Designing a minibinder against a bacterial cytokinin riboside 5'-monophosphate phosphoribohydrolase

The starting design was a 64-residue minibinder for which modelling found no reliable placement on this enzyme. All structures and binding outcomes here were computed, not measured. Each trial altered the incumbent, the best design up to that point.

Target sequence: MISAVTVFCGSSDAVDAKYFAAARELGEKLAKRGWRLIYGGGGVGLMGVLAQAVLAAGGHVTGVIPRALLELGVGDATVSEVVVTDGLRDRKAIMDQRGDAFVGLPGGLGTLEEILEVMTLKQLAYHRKPIAVLDLDGFYEPLWAQIQRGIDLGFIKPEFLDLWYPAPDVDALLRYLESYKPHGYGLKW

Starting binder: SKEQFDMGIKYKDFQNESFQSLLKMAFKKLEGLSYDQSFEKMLDAGFTENDAKLVLEYRAKYKQ

This is the structural model for those sequences.
Amino acid sequence: MISAVTVFCGSSDAVDAKYFAAARELGEKLAKRGWRLIYGGGGVGLMGVLAQAVLAAGGHVTGVIPRALLELGVGDATVSEVVVTDGLRDRKAIMDQRGDAFVGLPGGLGTLEEILEVMTLKQLAYHRKPIAVLDLDGFYEPLWAQIQRGIDLGFIKPEFLDLWYPAPDVDALLRYLESYKPHGYGLKW
Amino acid sequence: SKEQFDMGIKYKDFQNESFQSLLKMAFKKLEGLSYDQSFEKMLDAGFTENDAKLVLEYRAKYKQ
């Protein structure tokens, strides 16, 4: 049962309006389901639009912010909950721990790093949570192809292809999360 | 460049996208302050001396 979703996404304001529209749609639909948004507390790019869309729809937003940055006046203190971390470096672990599911919107290299980190943690059985990305207009198709090549050449076992789900739209993404059945992978090494 | 590579290794924890978003906002809060003023403001907010230096070194390489 899902009650909170951790979302990773880009911080660029220079991307096409369709990516901002998708972030708004996700935020609205998270709020409608009563699912809490867990995010990094930033106010720029898709991240900011997503958080504001959840709030505008009457939903719940949890920002995870280091104390020193919050005291510096960084982050949106007007979200529903602020989880204050003692250090700069433990914030990501708390974001990962607080969500029942992980969602990636389109983003840059930092977003890809975040997605791949939770995928490798799942491969290593540190969690069994669903991982989905919004593959809007094939955005994640090249990553899927790279993983498939790794499988074809023996670098990745085939069972790990289903660690994540590239959803074609927000509705498909949310249906995947709603229907997800935690699955144990066998010995992987 | 070699300088950018060495910088990336030194500050790899800063590559996280959601953390970069917070750093961008922090640099805005420090805009117009000298190094010493920024450093003192960060210490007053609760940054360790080492973390404040790392953040300001990072800003100097990419905001100048």
């Amino acid at each position: 049962m899902i009650s909170a979703v951790t979302v990773f996404c880009g911080s660029s304001d220079a991307v096409d309006a369709k990516y901002f529209a998708a972030a708004r749609e996700l935020g609205e639909k998270l709020a409608k389901r009563g699912w809490r948004l867990i995010y990094g507390g930033g106010g720029v790019g898709l991240m900011g639009v997503l958080a504001q869309a959840v709030l505008a729809a009457g939903g719940h937003v949890t920002g995870v912010i280091p104390r020193a940055l919050l005291e510096l006046g960084v982050g949106d203190a007007t979200v529903s909950e602020v989880v204050v971390t003692d250090g700069l470096r433990d914030r990501k672990a708390i974001m990962d721990q607080r969500g029942d599911a992980f969602v990636g919107l389109p983003g840059g290299l930092g977003t890809l790093e975040e997605i791949l980190e939770v995928m490798t943690l799942k491969q290593l059985a540190y969690h069994r949570k669903p991982i989905a990305v919004l593959d809007l207009d094939g955005f994640y198709e090249p990553l899927w192809a790279q993983i498939q090549r790794g499988i074809d050449l023996g670098f990745i076992k085939p069972e790990f292809l289903d660690l994540w789900y590239p959803a074609p739209d927000v509705d498909a993404l949310l249906r995947y999360l709603e229907s997800y059945k935690p699955h144990g992978y066998g010995l992987k090494w | 460049s070699k300088e950018q590579f060495d910088m990336g290794i030194k500050y790899k924890d800063f590559q996280n996208e959601s953390f970069q978003s917070l750093l961008k906002m922090a640099f805005k809060k420090l805009e117009g302050l000298s190094y010493d003023q920024s450093f003192e403001k960060m210490l007053d907010a609760g940054f360790t001396e080492n973390d404040a230096k790392l953040v300001l070194e990072y800003r100097a390489k990419y905001k100048q």

Trial 1. S21W + F47M was computed to be unfavorable. The binder gained a bulky ring in its second helix and traded a loop aromatic for a flexible chain. Neither version settled on the target, so contacts offered no explanation.

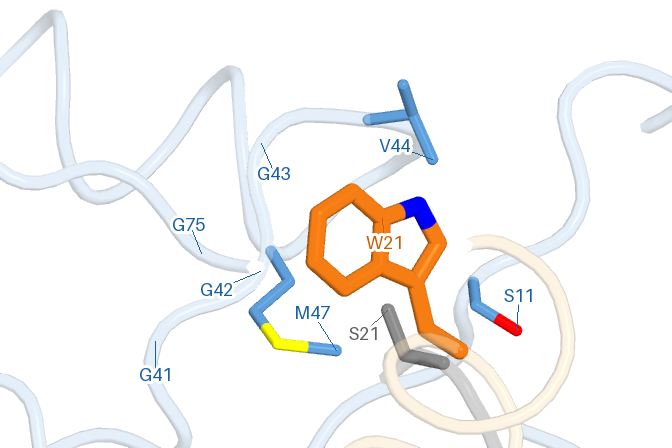
S21W near target Gly43, Val44 and Met47, with the old side chain gray, the new one orange and the target's residues blue. Throughout, dashed lines are the polar contacts of just the one model drawn; the text goes by what most predictions agree on, which may be fewer bonds.

Trial 2. M25F + K41H + F47L, spanning the second helix, third helix and a loop, was also computed to be unfavorable. Placement remained uncertain, and the starting design stayed the incumbent.

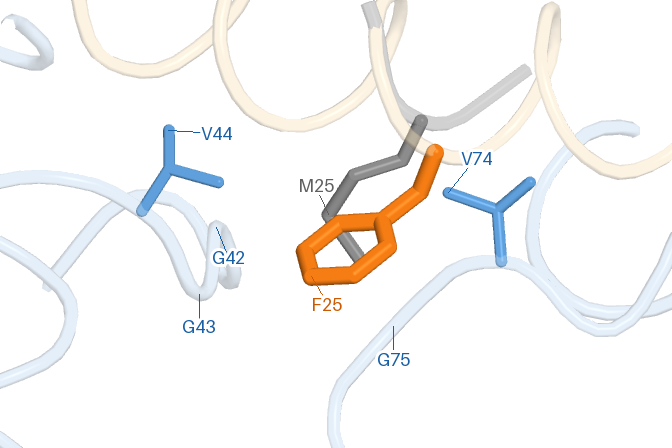
M25F near target Gly43, Val74 and Gly75.

Trial 3. F5M + E17Q + M25E was computed to be strongly favorable and became the incumbent. The binder now had a defined position. Its loop residue Met5 rested against target Arg67 and Asp86. From the second helix, Gln17 met target Gly10, Gly110 and Thr111, while Glu25 lay against target Val74 and hydrogen-bonded to the backbone of Gly43 and Gly75. A carboxylate can accept hydrogen bonds from exposed loop amides, which plausibly helped, though no change was tested alone.

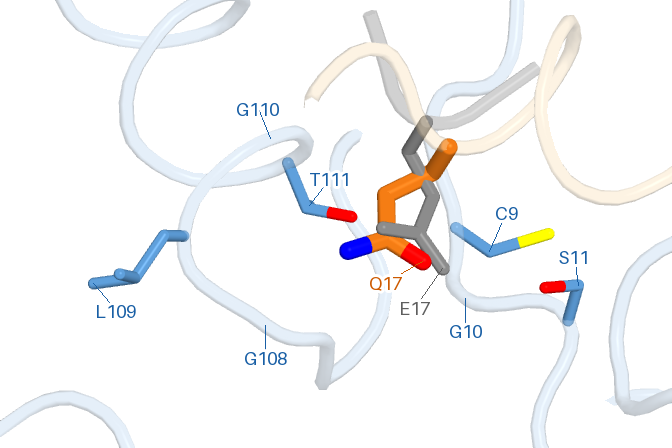
E17Q among target Gly10, Ser11, Gly110 and Thr111.

Trial 4. M5F + K24Q was computed to be strongly unfavorable. Binder Phe5 kept no stable contact, and Gln24 only grazed target Ser11, whose backbone Lys24 had hydrogen-bonded. Contacts also shifted at binder Asp13, Asn16 and Ser18, suggesting a wider rearrangement.

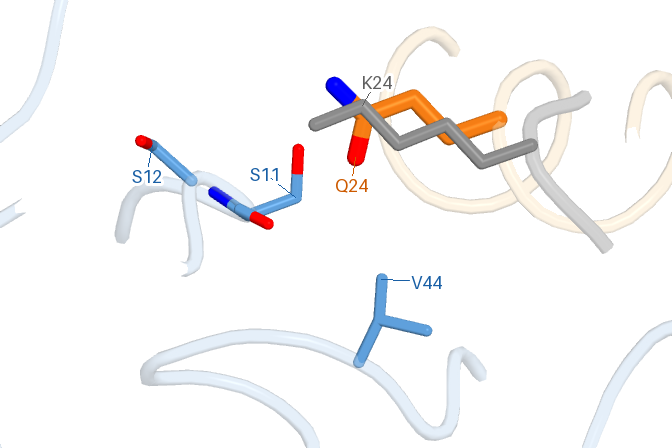
K24Q beside target Ser11, Ser12 and Val44.

Trial 5. For K10M + E25Q, the computed effect was highly unfavorable. The binder lost its defined position. Its loop residue Lys10 had merely brushed target Arg89, so neutralizing Glu25, and perhaps weakening its backbone hydrogen bonds, seemed the likelier cause.

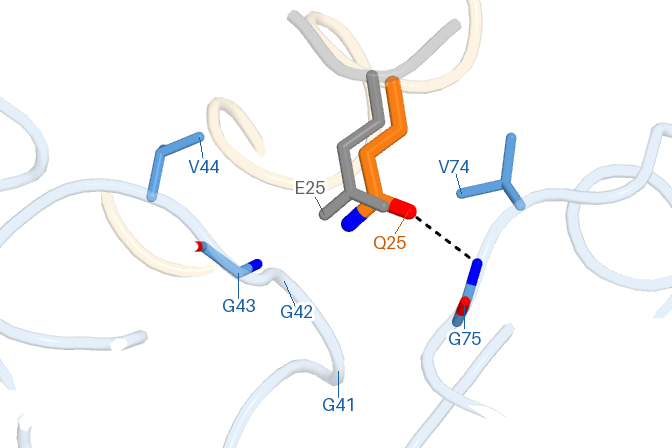
E25Q near target Gly43, Val74 and Gly75.

Trial 6. L22K + A45I was computed to be very unfavorable. No dependable placement survived. Binder Leu22 had nestled against target Leu69 and Val74, a greasy spot ill suited to a charge. Ala45, in the binder's third helix, had met target Glu71 and Leu72, where isoleucine may have been too bulky.

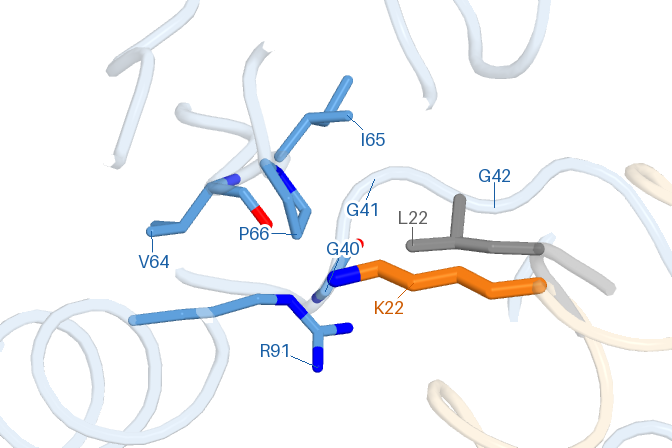
L22K, overlaid on the earlier design's pose, near target Gly41, Gly42 and Pro66.

Trial 7. S21Y + E25W proved strongly unfavorable in the computation. Binder Ser21 had touched target Met47, and Glu25 had hydrogen-bonded to the glycine-bearing loops. With large rings at both positions the model could no longer seat the binder, possibly through crowding and loss of the carboxylate.

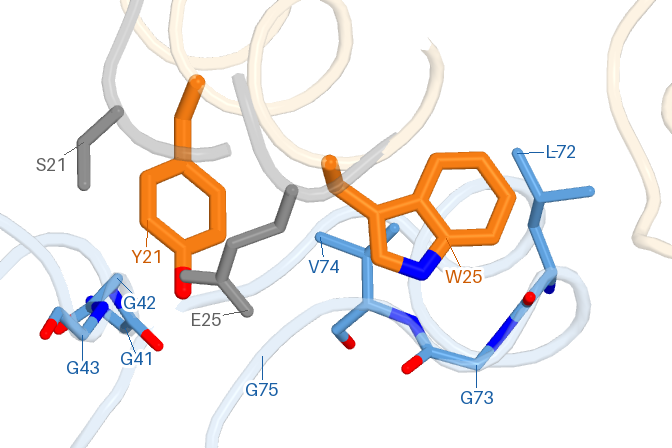
S21Y + E25W, overlaid on the earlier design's pose, near target Gly42, Gly43, Val74 and Gly75.

Trial 8. M5F + Q37E was computed to be favorable and was carried forward. Binder Phe5 touched target Arg67, whereas Met5 had also reached Asp86, and binder Met7 gained contact with target Leu69. Position 37, in the third helix, had no lasting contact either way. These small differences did not clearly explain the gain, but M5F was evidently tolerable with this partner.

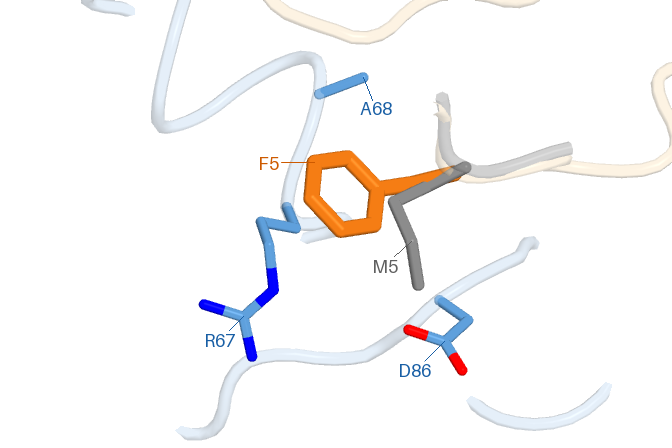
M5F beside target Arg67, Ala68 and Asp86.

Trial 9. E3K + Q17E, computed to be favorable, gave a new incumbent. Binder Glu17 kept the glutamine's contacts and added hydrogen bonds to target Ser11 and to the backbone of Ser11 and Gly108. Such glycine-rich loops often hold anions, so the carboxylate probably suited them. Binder Phe5 also gained target Ala68 and Asp86. Position 3, in a loop, made no stable contact before or after, though an indirect contribution remained possible.

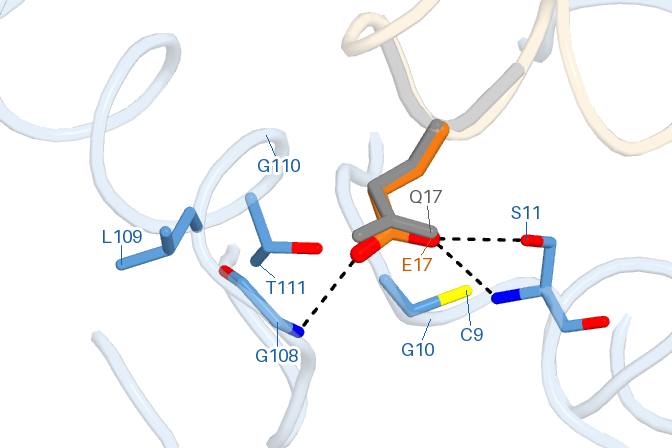
Q17E among target Gly10, Ser11, Gly108 and Thr111.

Trial 10. K24Q + Y62W was computed to be roughly neutral, and the incumbent stood. Binder Gln24 retained the contact with target Val44 and the hydrogen bond to Ser11's backbone, losing the one to its side chain. Position 62, in the fourth helix, stayed off the interface. Lysine at 24 therefore appeared dispensable in this setting.

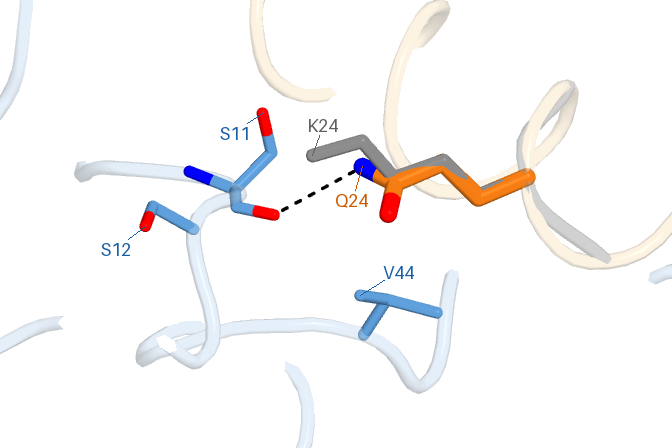
K24Q next to target Ser11 and Val44.

Trial 11. K12H + A45I was computed to be sharply unfavorable. In the binder's first helix, Lys12 had formed a salt bridge with target Glu113, which the shorter, mostly neutral histidine did not replace. Ile45 still met target Glu71 and Leu72, but binder Lys41 lost Leu72 and Ser21 lost its hydrogen bond to target Gly43. Lost charge pairing, added bulk or both could have been responsible.

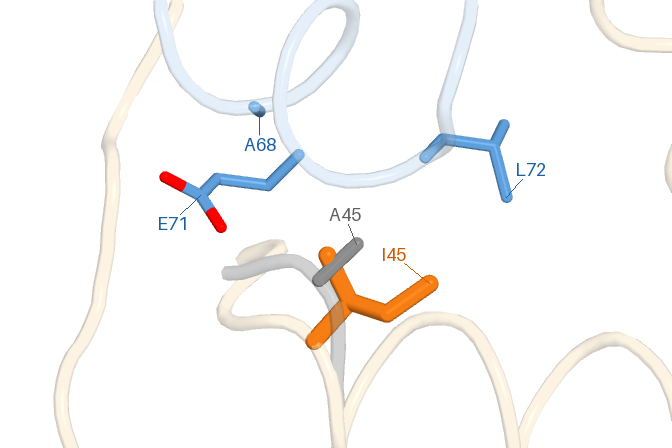
A45I facing target Ala68, Glu71 and Leu72.

Trial 12. With F19K + F47I, the computed outcome was strongly unfavorable. The binder no longer docked reliably. Its Phe19, in the second helix, had covered target Leu69 and Leu88, and its Phe47 had covered Ala68, Leu69 and Leu72. A charge and a smaller branched chain presumably matched this hydrophobic patch poorly.

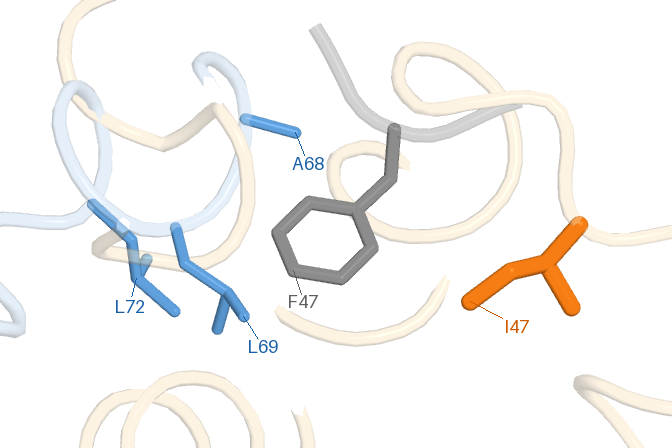
F47I, overlaid on the earlier design's pose, near target Ala68, Leu69 and Leu72.

Trial 13. F5L + Q15R was computed to be very unfavorable. In the binder's first helix, Arg15 replaced a hydrogen bond to target Glu113 with a salt bridge. However, Leu5 lost the ring's contacts with target Arg67, Ala68 and Asp86, and binder Met7 lost target Pro66, Leu69 and its backbone pairing with Leu88. The new charge pair apparently could not compensate for a loosened loop.

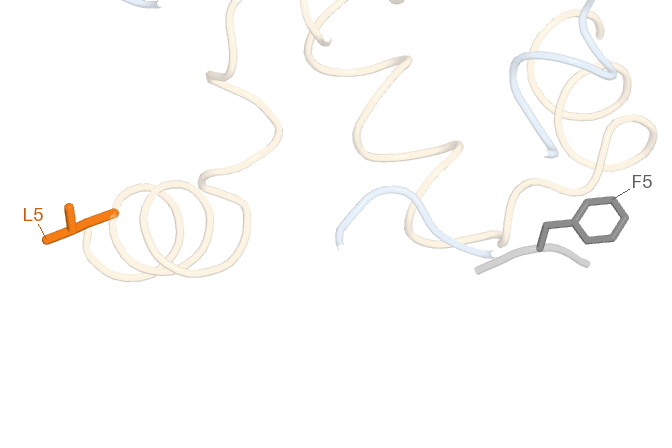
F5L, with the old binder overlaid on the new pose and no target residue near enough to draw.

Trial 14. F5L + D13E was likewise computed to be strongly unfavorable. Binder Asp13, in the first helix, had touched target Leu88 and formed a salt bridge with Arg89; the longer glutamate only skimmed them. Leu5 again detached and Met7 suffered the same losses, implicating the shared F5L without clearing D13E.

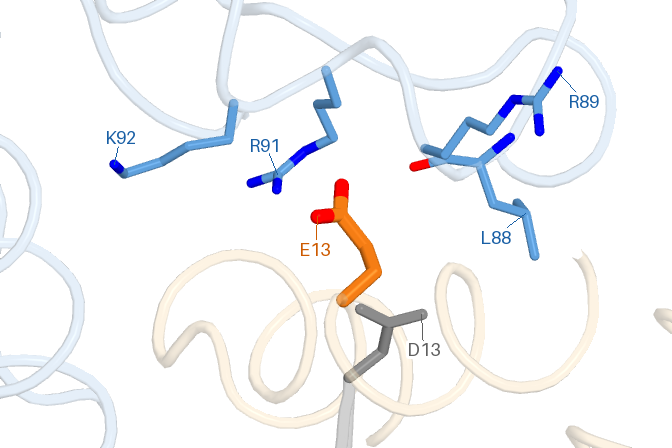
D13E near target Leu88, Arg89, Arg91 and Lys92.

Trial 15. E17L + E25M had a large unfavorable computed effect. Binder Leu17 still touched target Gly110 and Thr111, and Met25 touched Gly43, Val74 and Gly75, but the hydrogen bonds of both glutamates vanished, as did binder Lys12's salt bridge. Filling these sites with nonpolar chains probably left target backbone amides unsatisfied.

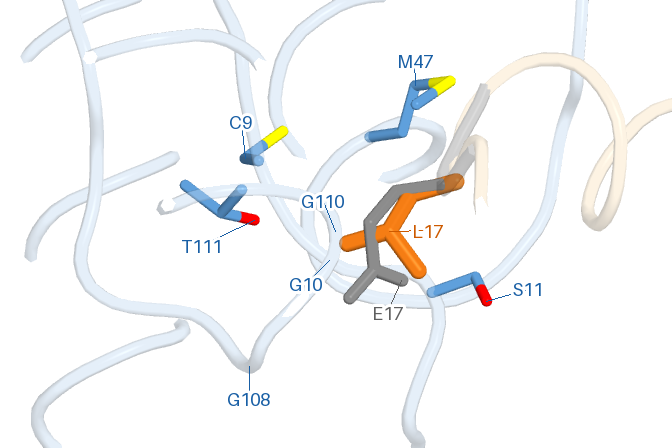
E17L among target Cys9, Ser11, Gly108 and Thr111.

The best design came from trial 9, with a confidently modelled interface and far better predicted binding than the start. Because positions 5 and 17 had reverted, its net changes were E3K + M25E + Q37E, of which only M25E lay at the interface.

Final binder: SKKQFDMGIKYKDFQNESFQSLLKEAFKKLEGLSYDESFEKMLDAGFTENDAKLVLEYRAKYKQ

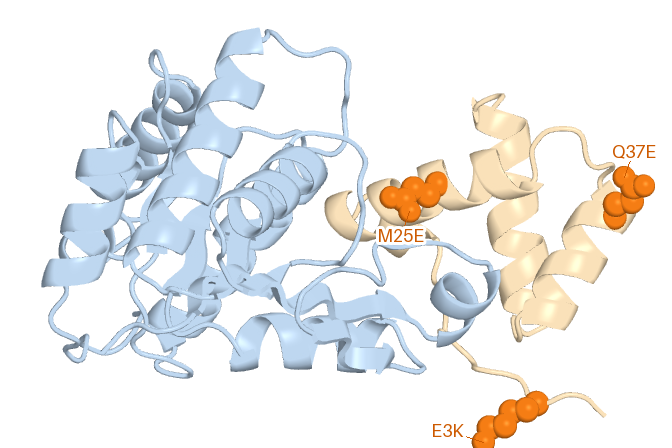
The final complex, with the target pale blue, the binder pale orange and side chains that differ from the start as orange spheres.

Since changes always came in groups, individual preferences remained inferences. The predictions favored a second helix presenting glutamates to the target's glycine-rich loops: binder Glu17 toward Ser11 and Gly108, and Glu25 toward Gly43 and Gly75, with a small Ser21 between them. They favored hydrophobic binder residues Met7, Phe19, Leu22 and Phe47 around target Leu69, with Phe5 by target Arg67 and a compact Ala45 by Leu72. Binder Lys12 and Asp13 supplied complementary charges for target Glu113 and Arg89, while position 24 could tolerate glutamine in the final setting.

The predictions argued against nonpolar replacements for the two glutamates, large rings at 21 or 25, lysine in the hydrophobic patch, isoleucine at 45, and leucine at 5, which accompanied loss of the backbone pairing between binder Met7 and target Leu88.